The target is a HigA-family addiction module antidote protein from Pseudomonadota: MPKTSRSSTITEPGSASAGFGPAIHPGEILREDYLVPLRLTPYALAKRLRVPRTRIERLAAGRTSVTADTALRLARFFGTTPQFWMNMQASHDLAVAAAATKEELEAIRALEQAA

Starting antibody Fv, numbered sequentially along each chain: VH: EVQLVESGGGLVQPGGSLRLSCAASGFTFSDYLMNWVRQAPGKGLEWVGEIEYDNNIDTTHYAESVKGRFTISRDDSKNSLYLQMNSLKTEDTAVYYCARDSYPLFTFNPPDYDLHPWGQGTTVTVSS VL: DIVMTQTPLSLSVTPGQPASISCKSSQSLEILGSIQELNWVLQKPGQSPQRLIYEGSNRDSGVPDRFSGSGSGTDFTLKISRVEAEDVGVYYCMQDKNDWTFGQGTKLEIK

Structure prediction before any mutation:
Amino acid sequence: MPKTSRSSTITEPGSASAGFGPAIHPGEILREDYLVPLRLTPYALAKRLRVPRTRIERLAAGRTSVTADTALRLARFFGTTPQFWMNMQASHDLAVAAAATKEELEAIRALEQAA
Amino acid sequence: EVQLVESGGGLVQPGGSLRLSCAASGFTFSDYLMNWVRQAPGKGLEWVGEIEYDNNIDTTHYAESVKGRFTISRDDSKNSLYLQMNSLKTEDTAVYYCARDSYPLFTFNPPDYDLHPWGQGTTVTVSS
Amino acid sequence: DIVMTQTPLSLSVTPGQPASISCKSSQSLEILGSIQELNWVLQKPGQSPQRLIYEGSNRDSGVPDRFSGSGSGTDFTLKISRVEAEDVGVYYCMQDKNDWTFGQGTKLEIK
Repeated sequence: MPKTSRSSTITEPGSASAGFGPAIHPGEILREDYLVPLRLTPYALAKRLRVPRTRIERLAAGRTSVTADTALRLARFFGTTPQFWMNMQASHDLAVAAAATKEELEAIRALEQAA
Repeated sequence: EVQLVESGGGLVQPGGSLRLSCAASGFTFSDYLMNWVRQAPGKGLEWVGEIEYDNNIDTTHYAESVKGRFTISRDDSKNSLYLQMNSLKTEDTAVYYCARDSYPLFTFNPPDYDLHPWGQGTTVTVSS
Repeated sequence: DIVMTQTPLSLSVTPGQPASISCKSSQSLEILGSIQELNWVLQKPGQSPQRLIYEGSNRDSGVPDRFSGSGSGTDFTLKISRVEAEDVGVYYCMQDKNDWTFGQGTKLEIK
């Protein structure tokens, strides 16, 4: 199983911890931890995954989210779990949203225990 | 037996249009990326473009020299590949080949013997 | 774009003698730590192109043992150990790491 280099708080895909760490896009992990070290172009990877080249290009550039279909294909090819990719996307989305709406979220009063 | 047969070539004036076809047989056509390659008289091979597994705009890619003028499509139910050529120029004069990419998608097994077949070509002449 | 440069552009060889063709790419063609996205294609006179070598060194089915491909990264070589009359034609290297790009071709002739 490939080692993740950007998710320092995750020792295994699917063990995501609470909180909002850095907003690391899964495409950055794909590019920096897989494509670059393996010398894969998005073209070469897309051919092996049987997906449009632009899907991999956009994902690797951080312009689109990883979908379940892409996560399943990446997991099959690289030997990860699909959850590894999906959890990174979820963590990224939460980090970005939390930073963008921090004051609005803090204005929401927590639900007190109901009777 | 794996076969690719191009057709549709002919004589056309600059600015004209022509549609080439490539009939495939002997393999599971839908499993392969397909390419068009051309060869001008007395010159080397030049890649024209590719189409992946469907007709989505995201699955076609073109050489800069033909981008915007040529469109690649496929019909997997007819095992056929197409090249629509518009706004033709004299430099588009060539023999046009269809060629299968070497990477089948369902190769969980013995891939060492992939064929890389090319058709026999169809001649396009663009002249006034 | 990945540029492919072949040398020589023409070869005249006595039958039975070896031949060697060099191909250089503007970028490394290696993927996955070992696979070379480099092919050799032969176009015999009056015929369509046919692939001889894929992934740098693997012969296609039916290609004689006298053809061998070698090299890695940016430098590749096609060798024919003993040239035969049927080997005449134009040899192209082709990369398929990112789209397809052909070298200029090397015309092989018999002396």

Every structure and binding effect here is a computed prediction, not a measurement.

## Mutant 1

Problem: Are light Glu37Trp and Asp99Leu worth making?

Solution: Probably not; binding is predicted to fall. Light Glu37 in CDR-L1 and light Asp99 in CDR-L3 form salt bridges with target Arg48 and Arg53, respectively. The mutant cannot be placed reliably, perhaps because tryptophan is too bulky or leucine offers arginine no hydrogen bond. The starting antibody remains the working design.

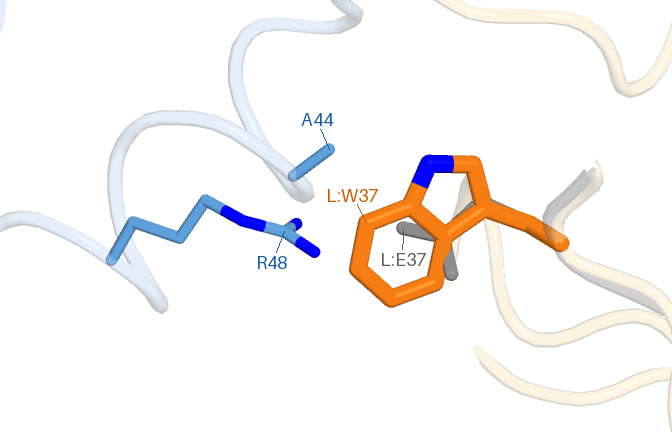
Light Glu37Trp is overlaid on the earlier pose, old side chain gray, new one orange, and target Ala44 and Arg48 blue. Here and below, any dashes link polar atoms that lie close in one sampled model; the text counts only contacts that most of the models share.

## Mutant 2

Problem: Do light Lys97Asp and Asn98Tyr favor or disfavor binding?

Solution: They are predicted to disfavor it and are dropped. In CDR-L3, light Lys97 hydrogen-bonds to the backbone of target Arg39 and rests against target Thr41, while light Asn98 only grazes the surface. The new contacts are uncertain, but aspartate cannot donate lysine's hydrogen bond, which may matter.

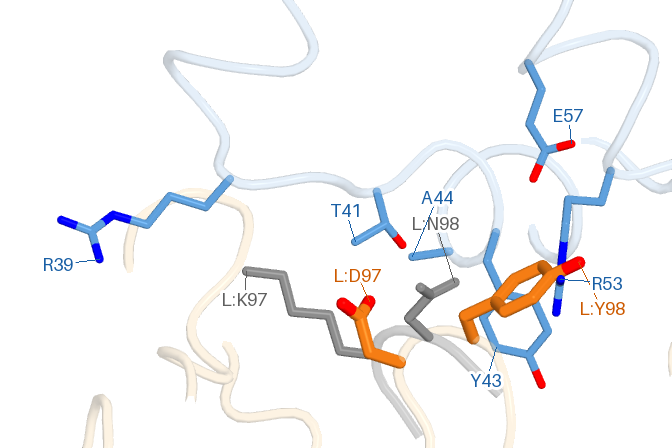
Light Lys97Asp and Asn98Tyr are overlaid near target Arg39, Thr41, Tyr43 and Arg53.

## Mutant 3

Problem: Would heavy Tyr53Gln with light Ile35Trp bind better or worse than the working design?

Solution: Worse, by prediction, so neither stays. Heavy Tyr53 in CDR-H2 lies against target Arg50 and Val51, and light Ile35 in CDR-L1 brushes target Arg48. No dependable pose emerges, so lost aromatic packing and crowding by tryptophan both remain possible causes.

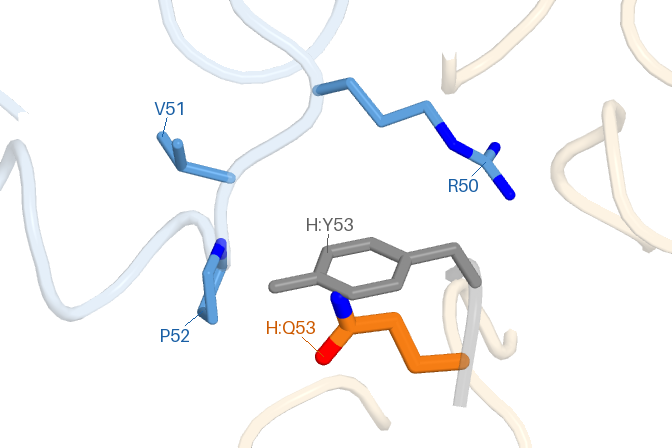
Heavy Tyr53Gln is overlaid beside target Arg50, Val51 and Pro52.

## Mutant 4

Problem: Do heavy Asp58Arg and light Ser28Arg reduce affinity?

Solution: Yes, predicted affinity decreases, and both are discarded. Heavy Asp58 in CDR-H2 forms a salt bridge with target Arg58, and light Ser28 in CDR-L1 hydrogen-bonds to target Arg39. The new geometry is unresolved, but placing arginines opposite arginines plausibly causes repulsion.

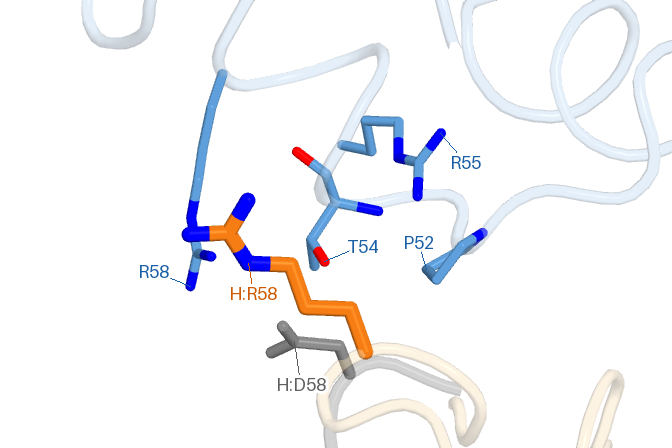
Heavy Asp58Arg is overlaid near target Thr54, Arg55 and Arg58.

## Mutant 5

Problem: How does a mutant with light Lys97Arg and Asp99Ser compare with the working design?

Solution: It is predicted to outperform it, and both mutations carry forward. Light Arg97 preserves lysine's contacts with target Arg39 and Thr41. Light Ser99 trades the salt bridge to target Arg53 for a hydrogen bond, and light Asn98 gains a bond to the same arginine. This arrangement may outweigh the heavy-chain contacts lost with target Tyr43, Arg50 and Pro52, though neither mutation can be credited alone.

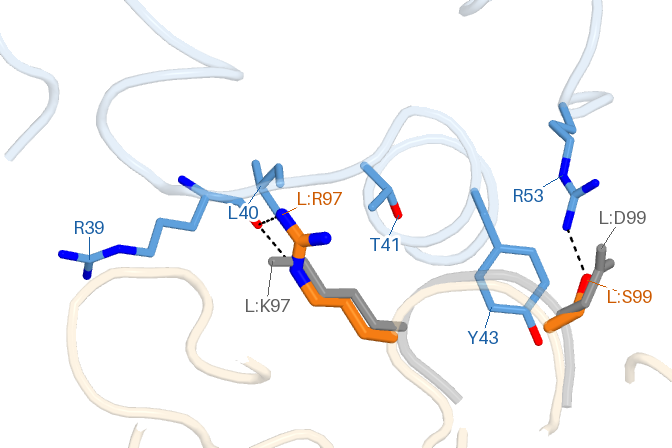
Light Lys97Arg and Asp99Ser appear with target Arg39, Thr41 and Arg53.

## Mutant 6

Problem: Is it worth introducing heavy Tyr103Arg and light Gly33Tyr?

Solution: Probably not; weaker binding is expected, and the working design stands. Heavy Tyr103 in CDR-H3 skims target Arg48, while light Gly33 in CDR-L1 has no steady partner. The mutant's placement is uncertain. Added positive charge may be unwelcome, or the light loop may need glycine's flexibility.

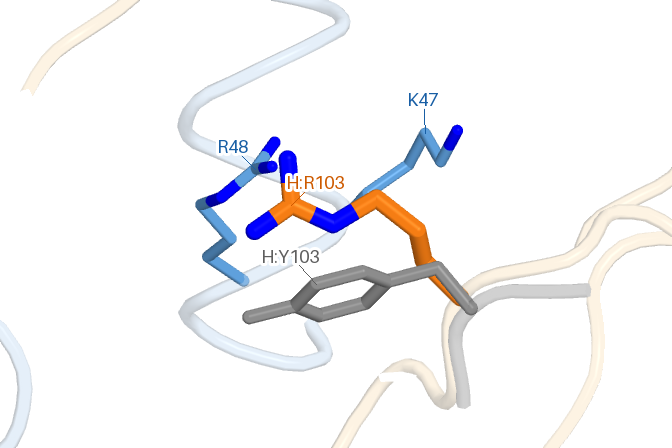
Heavy Tyr103Arg is overlaid beside target Lys47 and Arg48.

## Mutant 7

Problem: Do heavy Asp101Asn and light Arg97Gly help or hinder binding?

Solution: They hinder it greatly in the prediction and are rejected. Heavy Asp101 in CDR-H3 loses the charge behind its salt bridge to target Lys47, and glycine removes the light-chain side chain that reaches target Arg39. Either loss could explain why no convincing pose remains.

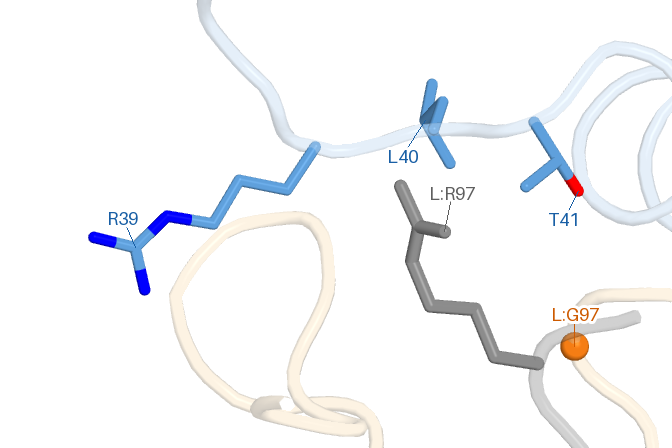
Light Arg97Gly appears with target Arg39, Leu40 and Thr41.

## Mutant 8

Problem: Would light Asn98Leu with Ser99Asp bind better or worse?

Solution: Far worse, as modelled, so both are left behind. Light Asn98 and Ser99 each hydrogen-bond to target Arg53, and their replacements cannot be positioned confidently. Aspartate pairs with that arginine in the starting antibody, so suspicion leans toward the nonpolar leucine, although it is not tested alone.

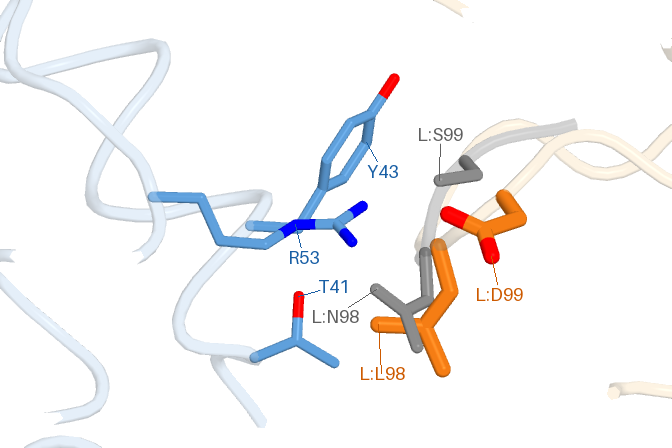
Light Asn98Leu and Ser99Asp are overlaid near target Thr41, Tyr43 and Arg53.

## Mutant 9

Problem: Do heavy Leu33Gln and light Glu37Leu lower affinity?

Solution: No, computed affinity rises, and both join the working design. In CDR-H1, heavy Leu33 brushes target Tyr43, and glutamine lightly touches target Lys47 as well. Light Leu37 gives up glutamate's salt bridge to target Arg48 for faint contact with that residue and target Ala44. These contacts do not explain the gain.

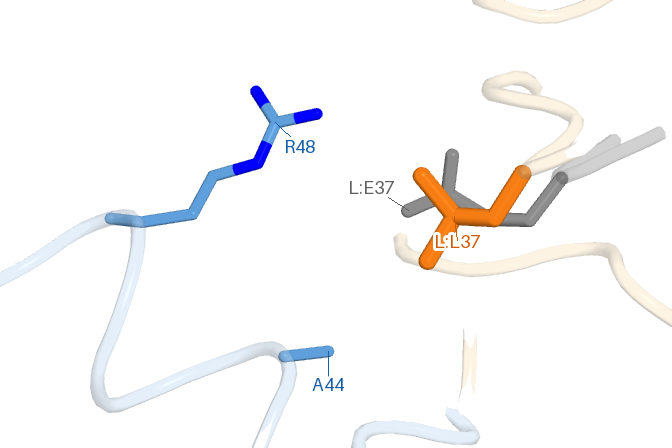
Light Glu37Leu appears beside target Ala44 and Arg48.

## Mutant 10

Problem: How does heavy Leu105Glu with light Ile31Arg fare against the working design?

Solution: It is predicted to underperform badly and is set aside. Heavy Leu105 in CDR-H3 sits against target Val51, and light Ile31 in CDR-L1 against target Leu40. There is no reliable new pose, but charged side chains probably suit these hydrophobic contacts poorly.

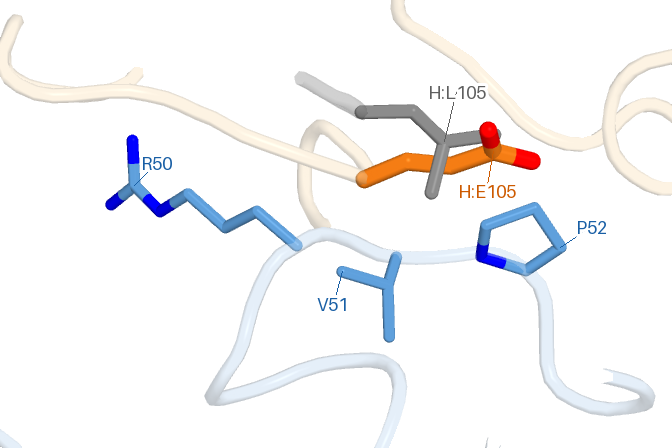
Heavy Leu105Glu is overlaid near target Arg50, Val51 and Pro52.

## Mutant 11

Problem: Would heavy Leu105Gln and Thr107Glu be worthwhile?

Solution: Probably not; a large drop in binding is predicted, so neither is kept. Heavy Thr107, also in CDR-H3, only grazes target Arg50. Glutamate could in principle pair with that arginine, yet the mutant finds no clear pose. Losing leucine's hydrophobic fit against target Val51 may be responsible.

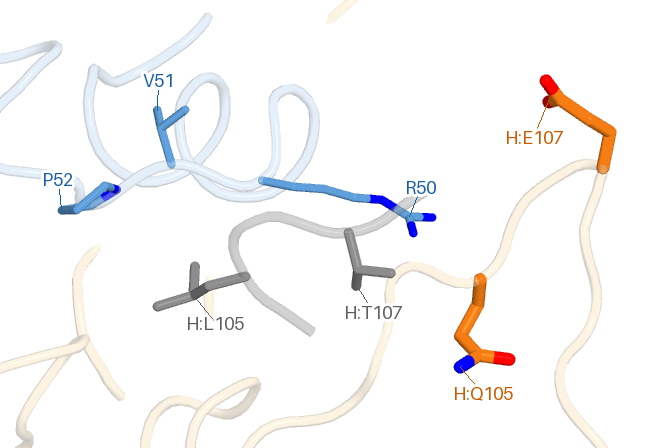
Heavy Leu105Gln and Thr107Glu are overlaid beside target Arg50, Val51 and Pro52.

## Mutant 12

Problem: Do heavy Glu52Tyr and Pro104Tyr favor or disfavor binding?

Solution: They strongly disfavor it in the model and are dropped. Heavy Glu52 in CDR-H2 nestles against target Pro52 and hydrogen-bonds to the backbone of target Arg53, while heavy Pro104 scarcely reaches target Arg50. The new contacts are unknown, but tyrosines might crowd the first site or reshape CDR-H3.

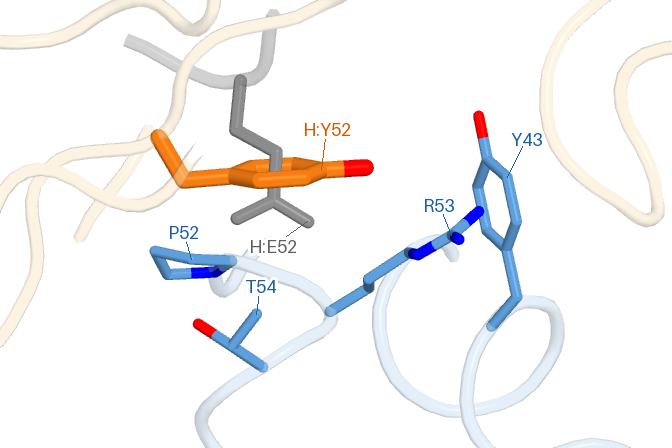
Heavy Glu52Tyr appears with target Tyr43, Pro52 and Arg53.

## Mutant 13

Problem: Would heavy Pro104Asp with Leu105Arg bind better or worse?

Solution: Much worse, by prediction, leaving the working design unchanged. CDR-H3 loses both a rigid proline near target Arg50 and the leucine touching target Val51. No trustworthy pose results; a looser loop, lost packing or charge repulsion could each contribute.

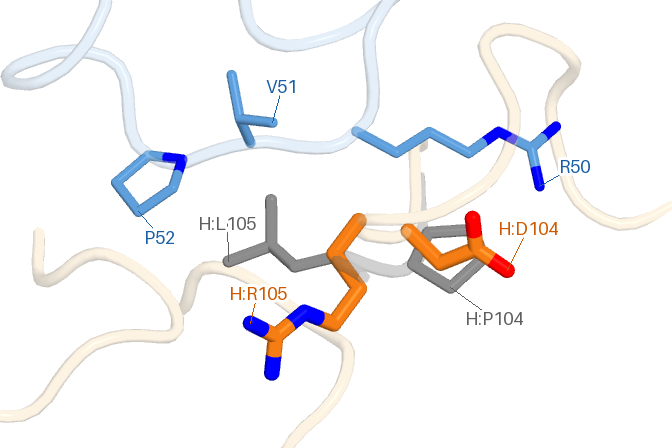
Heavy Pro104Asp and Leu105Arg are overlaid near target Arg50, Val51 and Pro52.

## Mutant 14

Problem: Do heavy Glu52Asp and Asp114Tyr reduce affinity?

Solution: No, predicted affinity increases, and both are adopted. The shorter heavy Asp52 still touches target Pro52 and bonds to the backbone of target Arg53. Heavy position 114 in CDR-H3 has no steady target contact before or after. Elsewhere, heavy Asp54 gains salt bridges to target Arg55 and Arg58, and heavy Phe108 settles against target Arg73. The benefit may therefore come from repositioned loops, through either mutation or both.

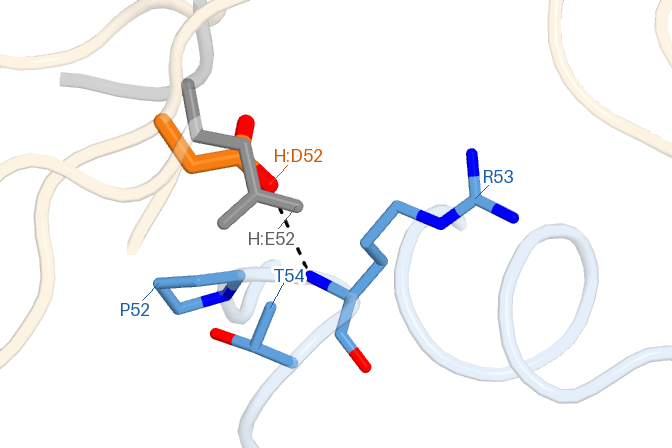
Heavy Glu52Asp appears with target Pro52, Arg53 and Thr54.

## Mutant 15

Problem: How does heavy Tyr53Trp with light Arg97Gln measure up to the working design?

Solution: It is expected to underperform and is not kept. Heavy Trp53 meets target Pro52 more fully than tyrosine does, but heavy Asp54 loses its contact with that proline and its salt bridge to target Arg55. Light Gln97 keeps hold of target Thr41 and removes a like charge near target Arg39, yet forfeits the hydrogen bond to that arginine's backbone. The losses apparently outweigh the gains.

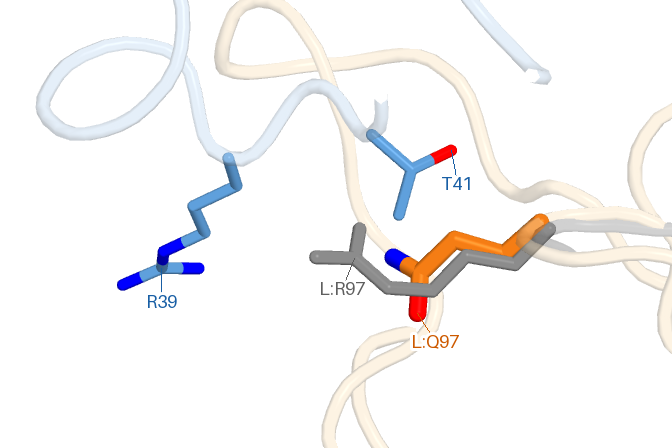
Light Arg97Gln appears beside target Arg39 and Thr41.

## Mutant 16

Problem: Are heavy Asp52Phe and Phe106Trp worth making?

Solution: Probably not; binding is predicted to fall sharply, and both are discarded. Heavy Asp52 and, in CDR-H3, heavy Phe106 both press against target Pro52, bonding to the backbone at target Arg53 and Arg50, respectively. The mutant's pose is unclear, but phenylalanine cannot replace aspartate's hydrogen bond, and larger side chains may not fit.

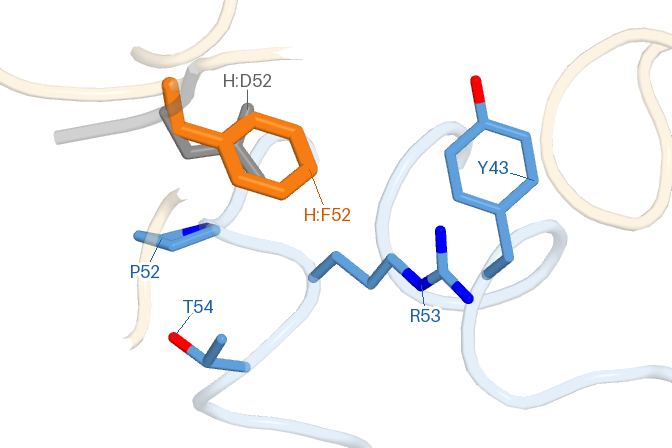
Heavy Asp52Phe appears with target Tyr43, Pro52 and Arg53.

## What the target wants

The best design overall is predicted to bind far better than the start. It combines heavy Leu33Gln, Glu52Asp and Asp114Tyr with light Glu37Leu, Lys97Arg and Asp99Ser.

Final sequence: VH: EVQLVESGGGLVQPGGSLRLSCAASGFTFSDYQMNWVRQAPGKGLEWVGEIDYDNNIDTTHYAESVKGRFTISRDDSKNSLYLQMNSLKTEDTAVYYCARDSYPLFTFNPPDYYLHPWGQGTTVTVSS VL: DIVMTQTPLSLSVTPGQPASISCKSSQSLEILGSIQLLNWVLQKPGQSPQRLIYEGSNRDSGVPDRFSGSGSGTDFTLKISRVEAEDVGVYYCMQDRNSWTFGQGTKLEIK

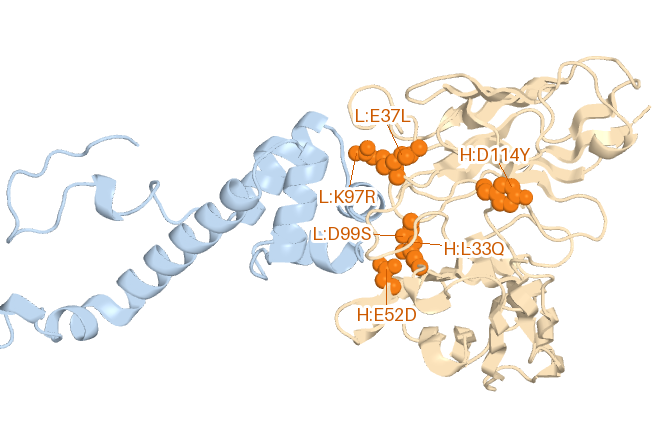
The final complex shows the target in pale blue and the binder in pale orange, with mutated side chains as orange spheres.

The predictions favor well-placed acids against this arginine-rich surface. Heavy Glu50 pairs with target Arg53, heavy Asp54 with target Arg55 and Arg58, heavy Asp101 with target Lys47, and light Glu55 with target Arg48. Not every salt bridge is needed, since light position 37 accepts leucine and light position 99 serine.

They also favor hydrophobic side chains between the charges: heavy Leu105 on target Val51, heavy Phe106 on target Pro52, and light Ile31 and Leu32 around target Leu40. Hydrogen bonds complete the fit, with a short acid at heavy 52 and arginine at light 97 reaching the target's backbone, and small polar residues at light 98 and 99 holding target Arg53.

Because the mutations come in pairs, lessons about single positions are inferences. With that caution, the predictions argue against new arginines facing the target's basic residues, aromatic rings at heavy 52, polar or charged replacements for heavy Leu105, and side chains at light 97 that give up the bond to target Arg39.